# Fitting a helical minibinder to gamma-glutamylcyclotransferase

This site on gamma-glutamylcyclotransferase from Neopterygii poses a mixed chemical problem. A binder has to cover aromatic and aliphatic side chains, satisfy exposed backbone groups that would otherwise bond to water, and accommodate several arginines and lysines.

Target sequence: LVRSMDDNIEIHTFLYFAYGSNLLKERLQLKNPSASIHCVARLKDYKLIFGNYKGLASDRWHGGVATIENSPADEVWGVVWRMNVADLESLDSQENVRLGAYSPVEVNVKTRGQELNCRTYIMNSCIYAPPSPQYLKVTHLLLHSFPPPFYLSLYHTLNVVNESGALYGYTVEDEEKCK

The starting design, a 78-residue minibinder that meets the site with two helices: NEPYDAEDFRLLRAFIPQIFKQLTEFIFMYANENDEISVDDEADQAYLRSLAMSAFMEYFGEFMLYLEEERRERRRRQ

Computed backbone of the complex, before any changes:
């Protein structure tokens, strides 16, 4: 007989596909407390790359940040978050949409036998930025924390770099990929 | 229950290297955004490893749900 206001209130949500620093809920939920994981998904015909908006890196740490670009036959794995529309402006601000660093884009991602339309963010004017020494330190920090197949795959790559004395993330070919 | 087939291993080989890159980028950006965190400090290193492992376990759990649905769909098509 009695209907409360809570029974009639619909919470409007949207889906956000994250492939970079917003993969961890503790970071995303800090400024977007409504965020909840919906699923893992893949975005076809894109690839994950690293760079900086117009080549401008952080003063504290240098190195590329994640973005995606069209690349037929490639795919990007990420997390689909469900978020209240009230958090949309906060998310856009976090991604620097107003400053022009990233643009919001609608993409279709594949998961569990279906496609979901999601908001995501793609860096404008990306200039490839090779990994910094601090990035390599994080790589080494994580190397021994994961299951053997993950560890062994990366251990071989790191051993090749270490034995040659070269940083394979800094090649002419890699610089040209961002252009 | 069913053994993994070639497609299951293809999906694993695609997912695991990419998630490592994404976790590395996450930890790098997290440390970069927090003045109180240093990748050279042992206590901070332990904390960053715990964050990365927590994220990995959560994402791998979700990936396994994805993989099981893909396996179920392949059986239906046979």
């Amino acid at each position: 007989l009695v209907r409360s206001m809570d029974d009639n209130i619909e919470i409007h949500t949207f889906l956000y596909f994250a492939y970079g620093s917003n993969l961890l809920k503790e970071r995303l939920q800090l400024k977007n407390p409504s965020a909840s994981i919906h699923c893992v998904a893949r975005l076809k015909d894109y690839k994950l790359i690293f760079g900086n908006y117009k080549g401008l890196a952080s003063d504290r740490w240098h190195g590329g940040v994640a973005t995606i670009e069209n690349s037929p036959a490639d795919e990007v794995w990420g997390v689909v978050w469900r978020m209240n529309v009230a958090d949309l402006e906060s998310l856009d601000s976090q991604e620097n949409v107003r400053l022009g660093a990233y643009s919001p884009v609608e993409v279709n991602v594949k998961t569990r036998g279906q496609e979901l339309n999601c908001r995501t963010y793609i860096m404008n004017s990306c200039i490839y930025a090779p990994p910094s020494p601090q990035y390599l330190k994080v790589t080494h920090l994580l190397l021994h924390s994961f299951p053997p197949p993950f560890y062994l795959s990366l251990y071989h790559t790191l051993n090749v770099v270490n034995e040659s004395g070269a940083l394979y993330g800094y090649t002419v070919e890699d610089e040209e990929k961002c252009k | 229950n069913e053994p993994y087939d070639a497609e299951d291993f293809r999906l694993l080989r695609a997912f695991i290297p990419q998630i490592f890159k994404q976790l590395t980028e996450f930890i790098f950006m997290y440390a970069n955004e927090n003045d109180e965190i240093s990748v050279d400090d042992e206590a901070d290193q332990a904390y960053l490893r715990s964050l990365a492992m927590s994220a990995f376990m959560e994402y791998f759990g979700e990936f396994m749900l994805y993989l099981e649905e893909e396996r179920r769909e392949r059986r239906r098509r046979q």

All structures here are predictions, and each verdict on binding comes from a computed assessment of the interface, not from measurement. Each mutant is compared with the parent sequence, meaning the best design so far. Substitutions always refer to the binder.

## 1. L51M

L51, in helix 2, rests against target L24. The mutant performs about like the parent sequence in silico and is not kept. Methionine only grazes L24, suggesting that this contact matters little.

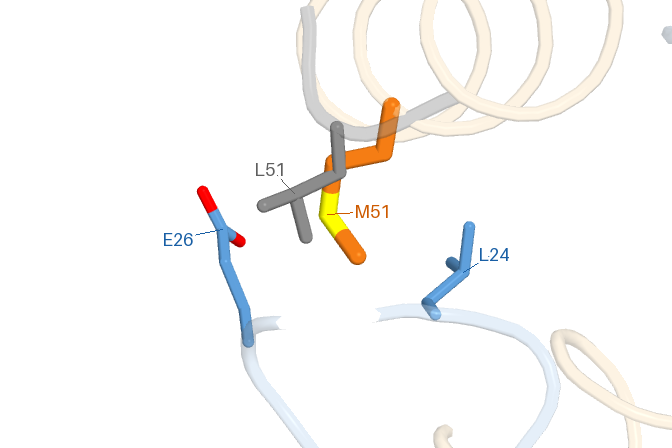
L51M beside target L24 and E26, with the old side chain gray, the new one orange and target residues blue. In every panel, a dashed line is a polar contact in that particular model; the text goes by what most predictions agree on, which may be fewer bonds.

## 2. E33D

E33, in helix 1, forms a salt bridge with target R27. Shortening it makes no real difference in silico, so glutamate stays. Aspartate pairs with both R27 and target R60, but exposed ion pairs often add little.

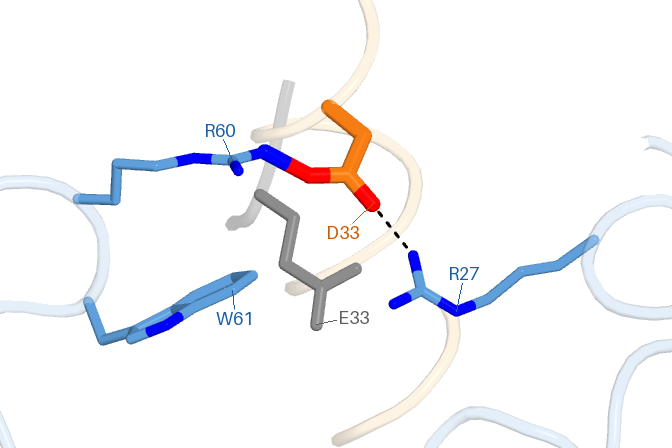
E33D with target R27, R60 and W61.

## 3. Q18S+N32D

In helix 1, Q18 hydrogen-bonds to the backbone of target E75 and W77. N32 lies against target W61 and bonds to its backbone, while its own backbone bonds to target R60.

The pair underperforms in silico and is dropped. The mutant cannot be placed reliably on the target. Serine may be too short to replace glutamine's bonds, but this comparison cannot separate the substitutions.

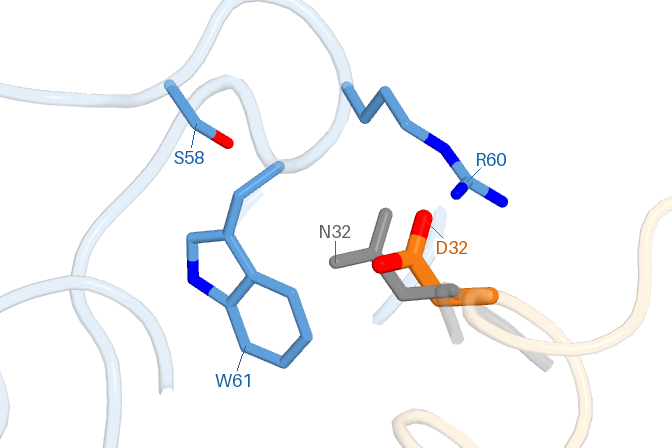
N32D with target S58, R60 and W61.

## 4. F15L+D40S

F15, in helix 1, contacts target W77, and loop residue D40 pairs with target K137. This mutant underperforms the parent sequence in silico. Its placement is too uncertain to read new contacts from. Losing the aromatic ring, the charge or both could be responsible.

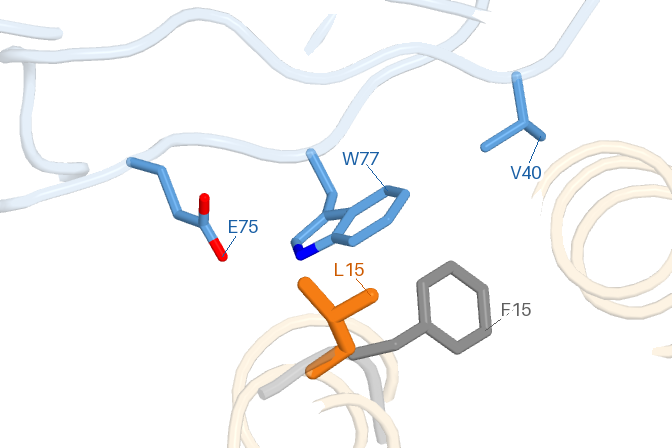
F15L, laid onto the parent sequence's pose, with target V40, E75 and W77.

## 5. K21I+E62D

K21, in helix 1, only brushes target F50 and Y135, while E62, in helix 2, lies against target I37 and V40. The mutant outperforms by a wide margin in silico and becomes the parent sequence.

I21 nestles against target L48 and F50, and its backbone hydrogen-bonds to Y135. D62 retains the V40 contact. Replacing a charge with a branched hydrocarbon in nonpolar surroundings is a plausible explanation, although neither substitution is tested alone.

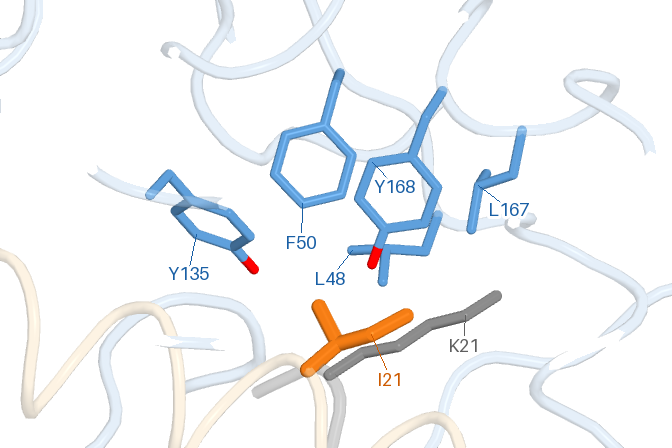
K21I among target L48, F50, Y135, L167 and Y168.

## 6. T24V+L65R

T24, in helix 1, sits against target Y135, V138 and T139, and L65, in helix 2, touches target R112. In silico, the combination underperforms badly and is discarded.

Valine keeps threonine's neighbors, whereas R65 finds no lasting partner. Binder E25 loses its hydrogen bond to the target A66 backbone, and binder Y66 and E70 lose target K110. Repulsion between R65 and R112 could contribute, as could the missing threonine hydroxyl.

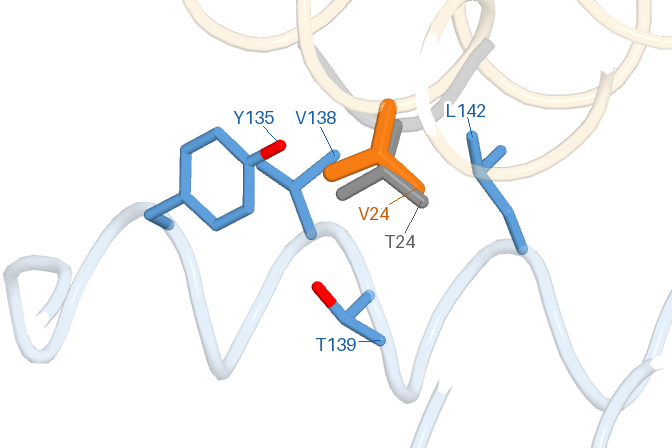
T24V with target Y135, V138, T139 and L142.

## 7. A14S

A14, in helix 1, makes only glancing contact with target E75 and W77. Serine outperforms alanine in silico and is carried forward. Its hydroxyl hydrogen-bonds to both residues, so the gain probably comes from engaging nearby polar groups with little added bulk.

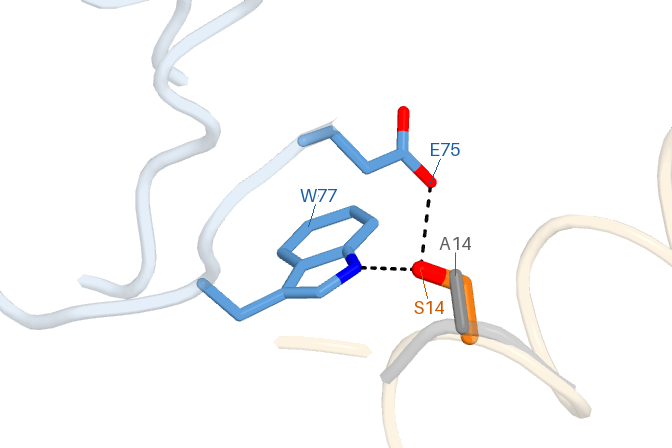
A14S with target E75 and W77.

## 8. F26A

F26, in helix 1, spreads across target S21, L24 and R27. The alanine mutant outperforms in silico and becomes the parent sequence.

A26 touches only S21, but binder I27 now reaches target L24, binder Y30 meets target E26, and binder Q22 bonds to the backbone of target Y19 in place of G20. Removing the ring may let the surrounding helix settle more comfortably.

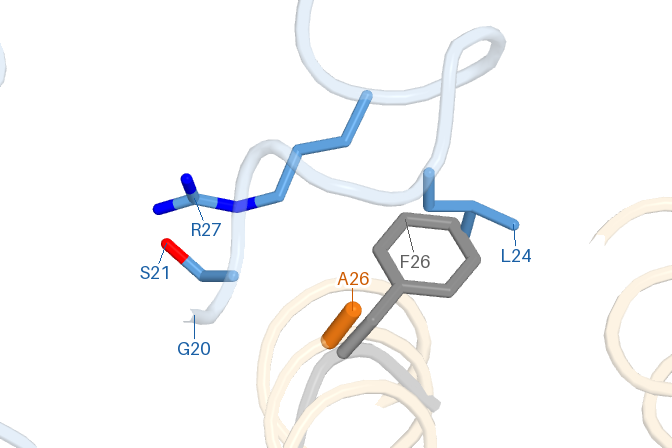
F26A with target G20, S21, L24 and R27.

## 9. L65E

L65 leans on target R112 from helix 2. The mutant ties with the parent sequence in silico and is not adopted. Glutamate makes a salt bridge with R112, perhaps worth about as much as the nonpolar contact it replaces.

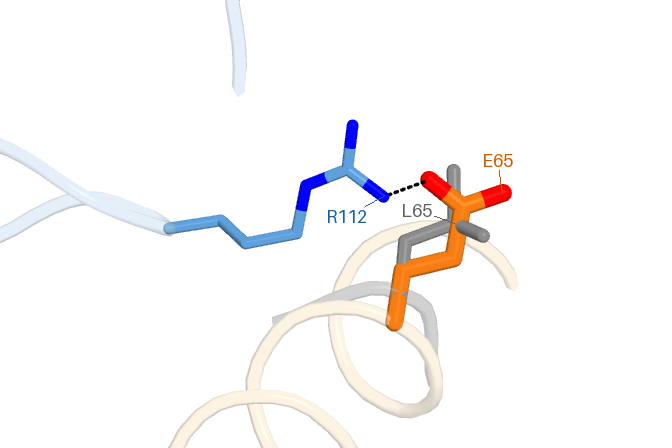
L65E beside target R112.

## 10. F9I+Y66E

F9, in helix 1, has no consistent target contact, while Y66, in helix 2, lies against target W77, K110, T111 and R112. Together the substitutions underperform in silico and are left behind.

I9 also stays off the target. E66 hydrogen-bonds to T111 and the R112 backbone but gives up W77 and K110. The new bonds may not repay the lost aromatic surface, though an effect of F9I cannot be excluded.

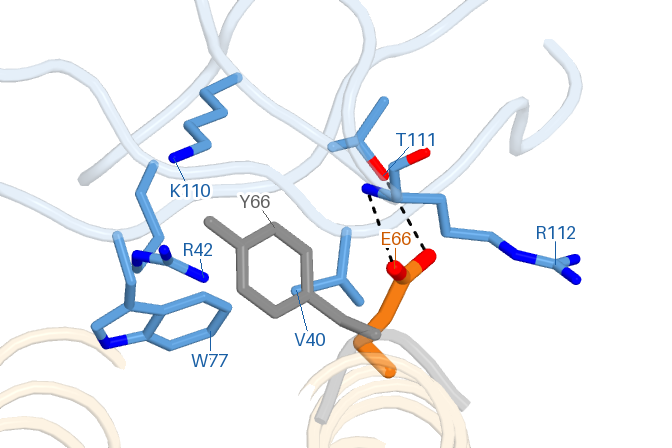
Y66E with target V40, R42, W77, K110, T111 and R112.

## 11. N32D

In the current parent sequence, N32 simply rests on target W61. The in silico result is essentially unchanged, and asparagine stays. Aspartate keeps W61 and adds a salt bridge with target R60. This tolerance points toward Q18S as the problem in mutant 3, although the parent sequence has changed since then.

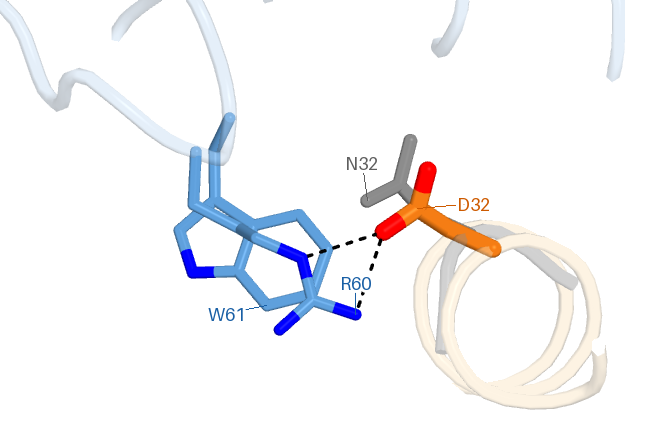
N32D with target R60 and W61.

## 12. A26W+F63Y

A26 touches target S21, and F63, in helix 2, contacts target W77. This mutant underperforms heavily in silico and is rejected.

W26 reaches target S21, L24 and R27, and Y63 adds target V40. However, binder I21 and E25 lose their hydrogen bonds to target Y135 and A66, respectively. Renewed bulk at position 26 may displace helix 1, but F63Y could share the blame.

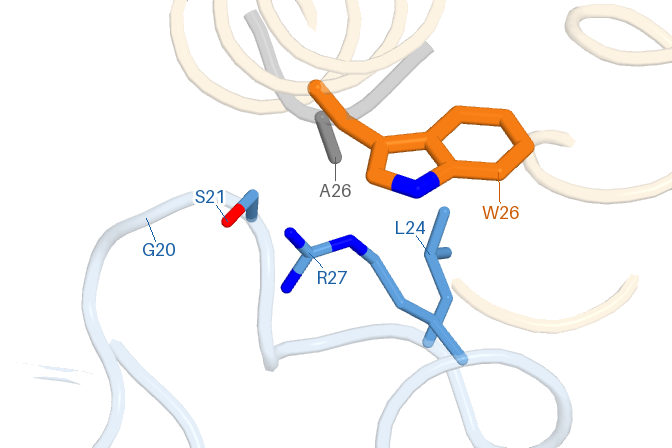
A26W with target G20, S21, L24 and R27.

## 13. D40Q

D40, in the binder's loop, forms a salt bridge with target K137. Glutamine comes out about level in silico and is not retained. It hardly reaches K137, so the bridge looks dispensable. That makes F15L the likelier cause in mutant 4, without proving it.

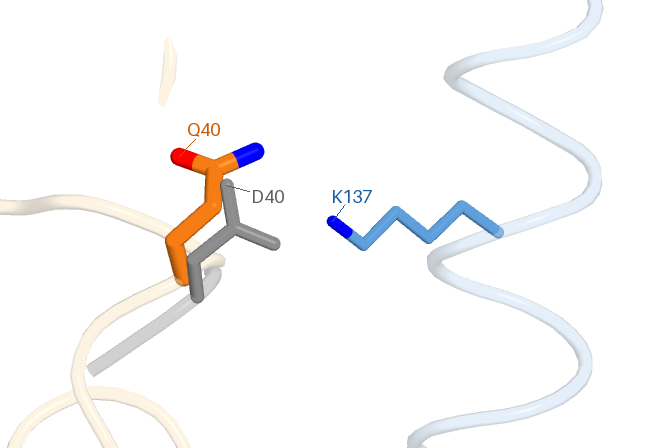
D40Q beside target K137.

## 14. P17I

P17, in helix 1, skims target T157. The mutant neither outperforms nor underperforms in silico, so proline remains. Isoleucine has no persistent target contact. Proline often strains a helix, but removing it brings no predicted benefit here.

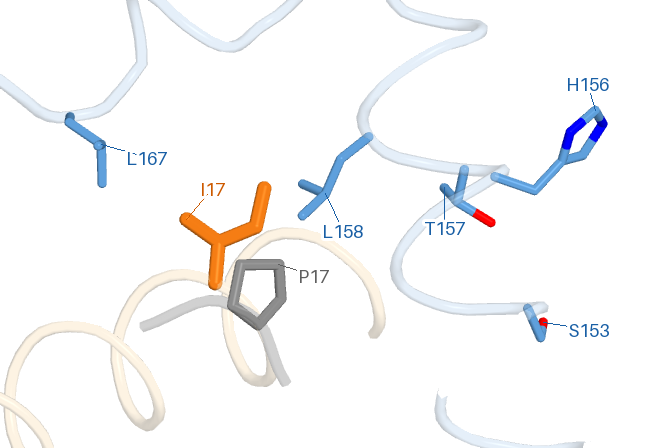
P17I with target S153, H156, T157, L158 and L167.

## 15. L65M

L65 contacts target R112. Methionine roughly matches leucine in silico, leaving the parent sequence unchanged. It preserves that contact, while binder E73 loses its salt bridge with target K110. Leucine, glutamate and methionine all appear to be adequate partners for R112.

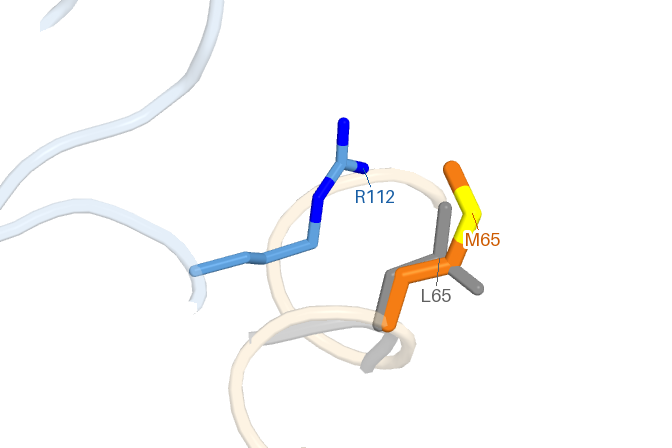
L65M beside target R112.

## 16. A26L

A26 sits against target S21. With leucine there, the design underperforms by a large margin in silico, and alanine stays.

L26 contacts target L23 and L24 instead. Binder I27 and Y30 lose the contacts they gained with F26A, and binder E25 loses its bond to target A66. This single substitution supports the inference that bulk here keeps neighboring residues from seating properly.

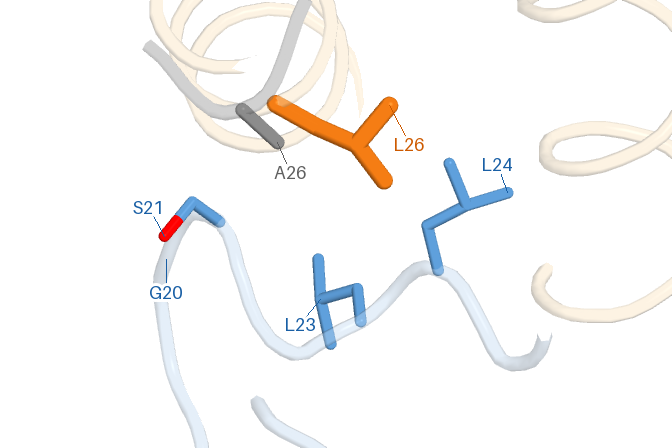
A26L with target G20, S21, L23 and L24.

## 17. Y59M

Y59, in helix 2, hydrogen-bonds to the target L23 backbone and contacts target L23, I37, V40 and V79. The mutant is on a par with the parent sequence in silico and is not taken forward. Methionine loses the bond and I37 but retains the rest, suggesting that nonpolar coverage matters more than the hydroxyl.

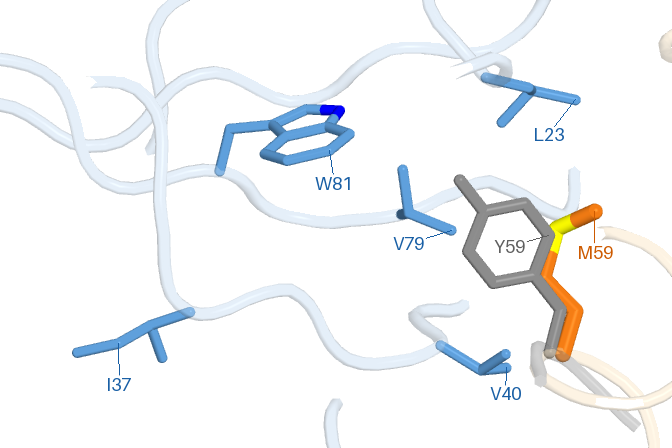
Y59M with target L23, I37, V40, V79 and W81.

## What this target wants from a binder

The best design is mutant 8, which carries A14S+K21I+F26A+E62D. It far outperforms the starting design in silico, and its interface is predicted with confidence.

Final sequence: NEPYDAEDFRLLRSFIPQIFIQLTEAIFMYANENDEISVDDEADQAYLRSLAMSAFMEYFGDFMLYLEEERRERRRRQ

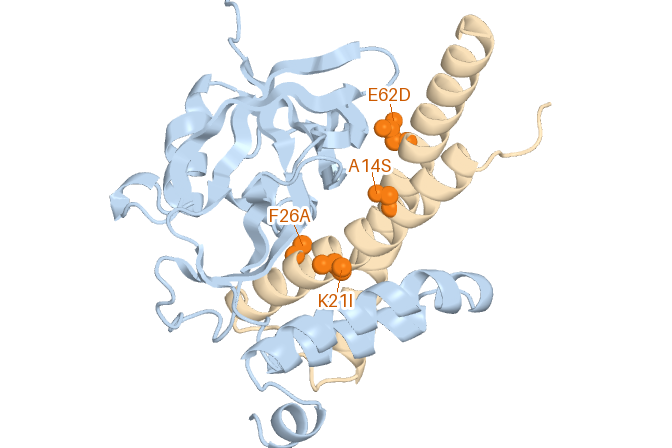
The final complex, with the target pale blue, the binder pale orange and side chains that differ from the start as orange spheres.

Along binder helix 1, the predictions favor nonpolar side chains on the target's hydrophobic surfaces: F15 at target W77, F20 and I27 at target L142, I21 at target F50, and F28 at target W61 and Y135. Among these sit polar groups with specific partners. S14 bonds to target E75 and W77, while Q18, Q22 and E25 reach the target backbone. The most direct evidence supports a small hydroxyl at position 14 and alanine at position 26.

On helix 2, the favored design places a sizeable hydrophobic residue at 59, aspartate at 62 and aromatic rings at 63 and 66 beside target W77. Binder positions 17, 32, 33, 40, 51 and 65 tolerate the single substitutions tried, and extra salt bridges alone bring no predicted gain.

The predictions argue most clearly against bulk at position 26. Because the remaining evidence comes from paired substitutions, they argue more tentatively against lysine at 21, shortening Q18, removing the rings at 15 or 66, and combining T24V with L65R.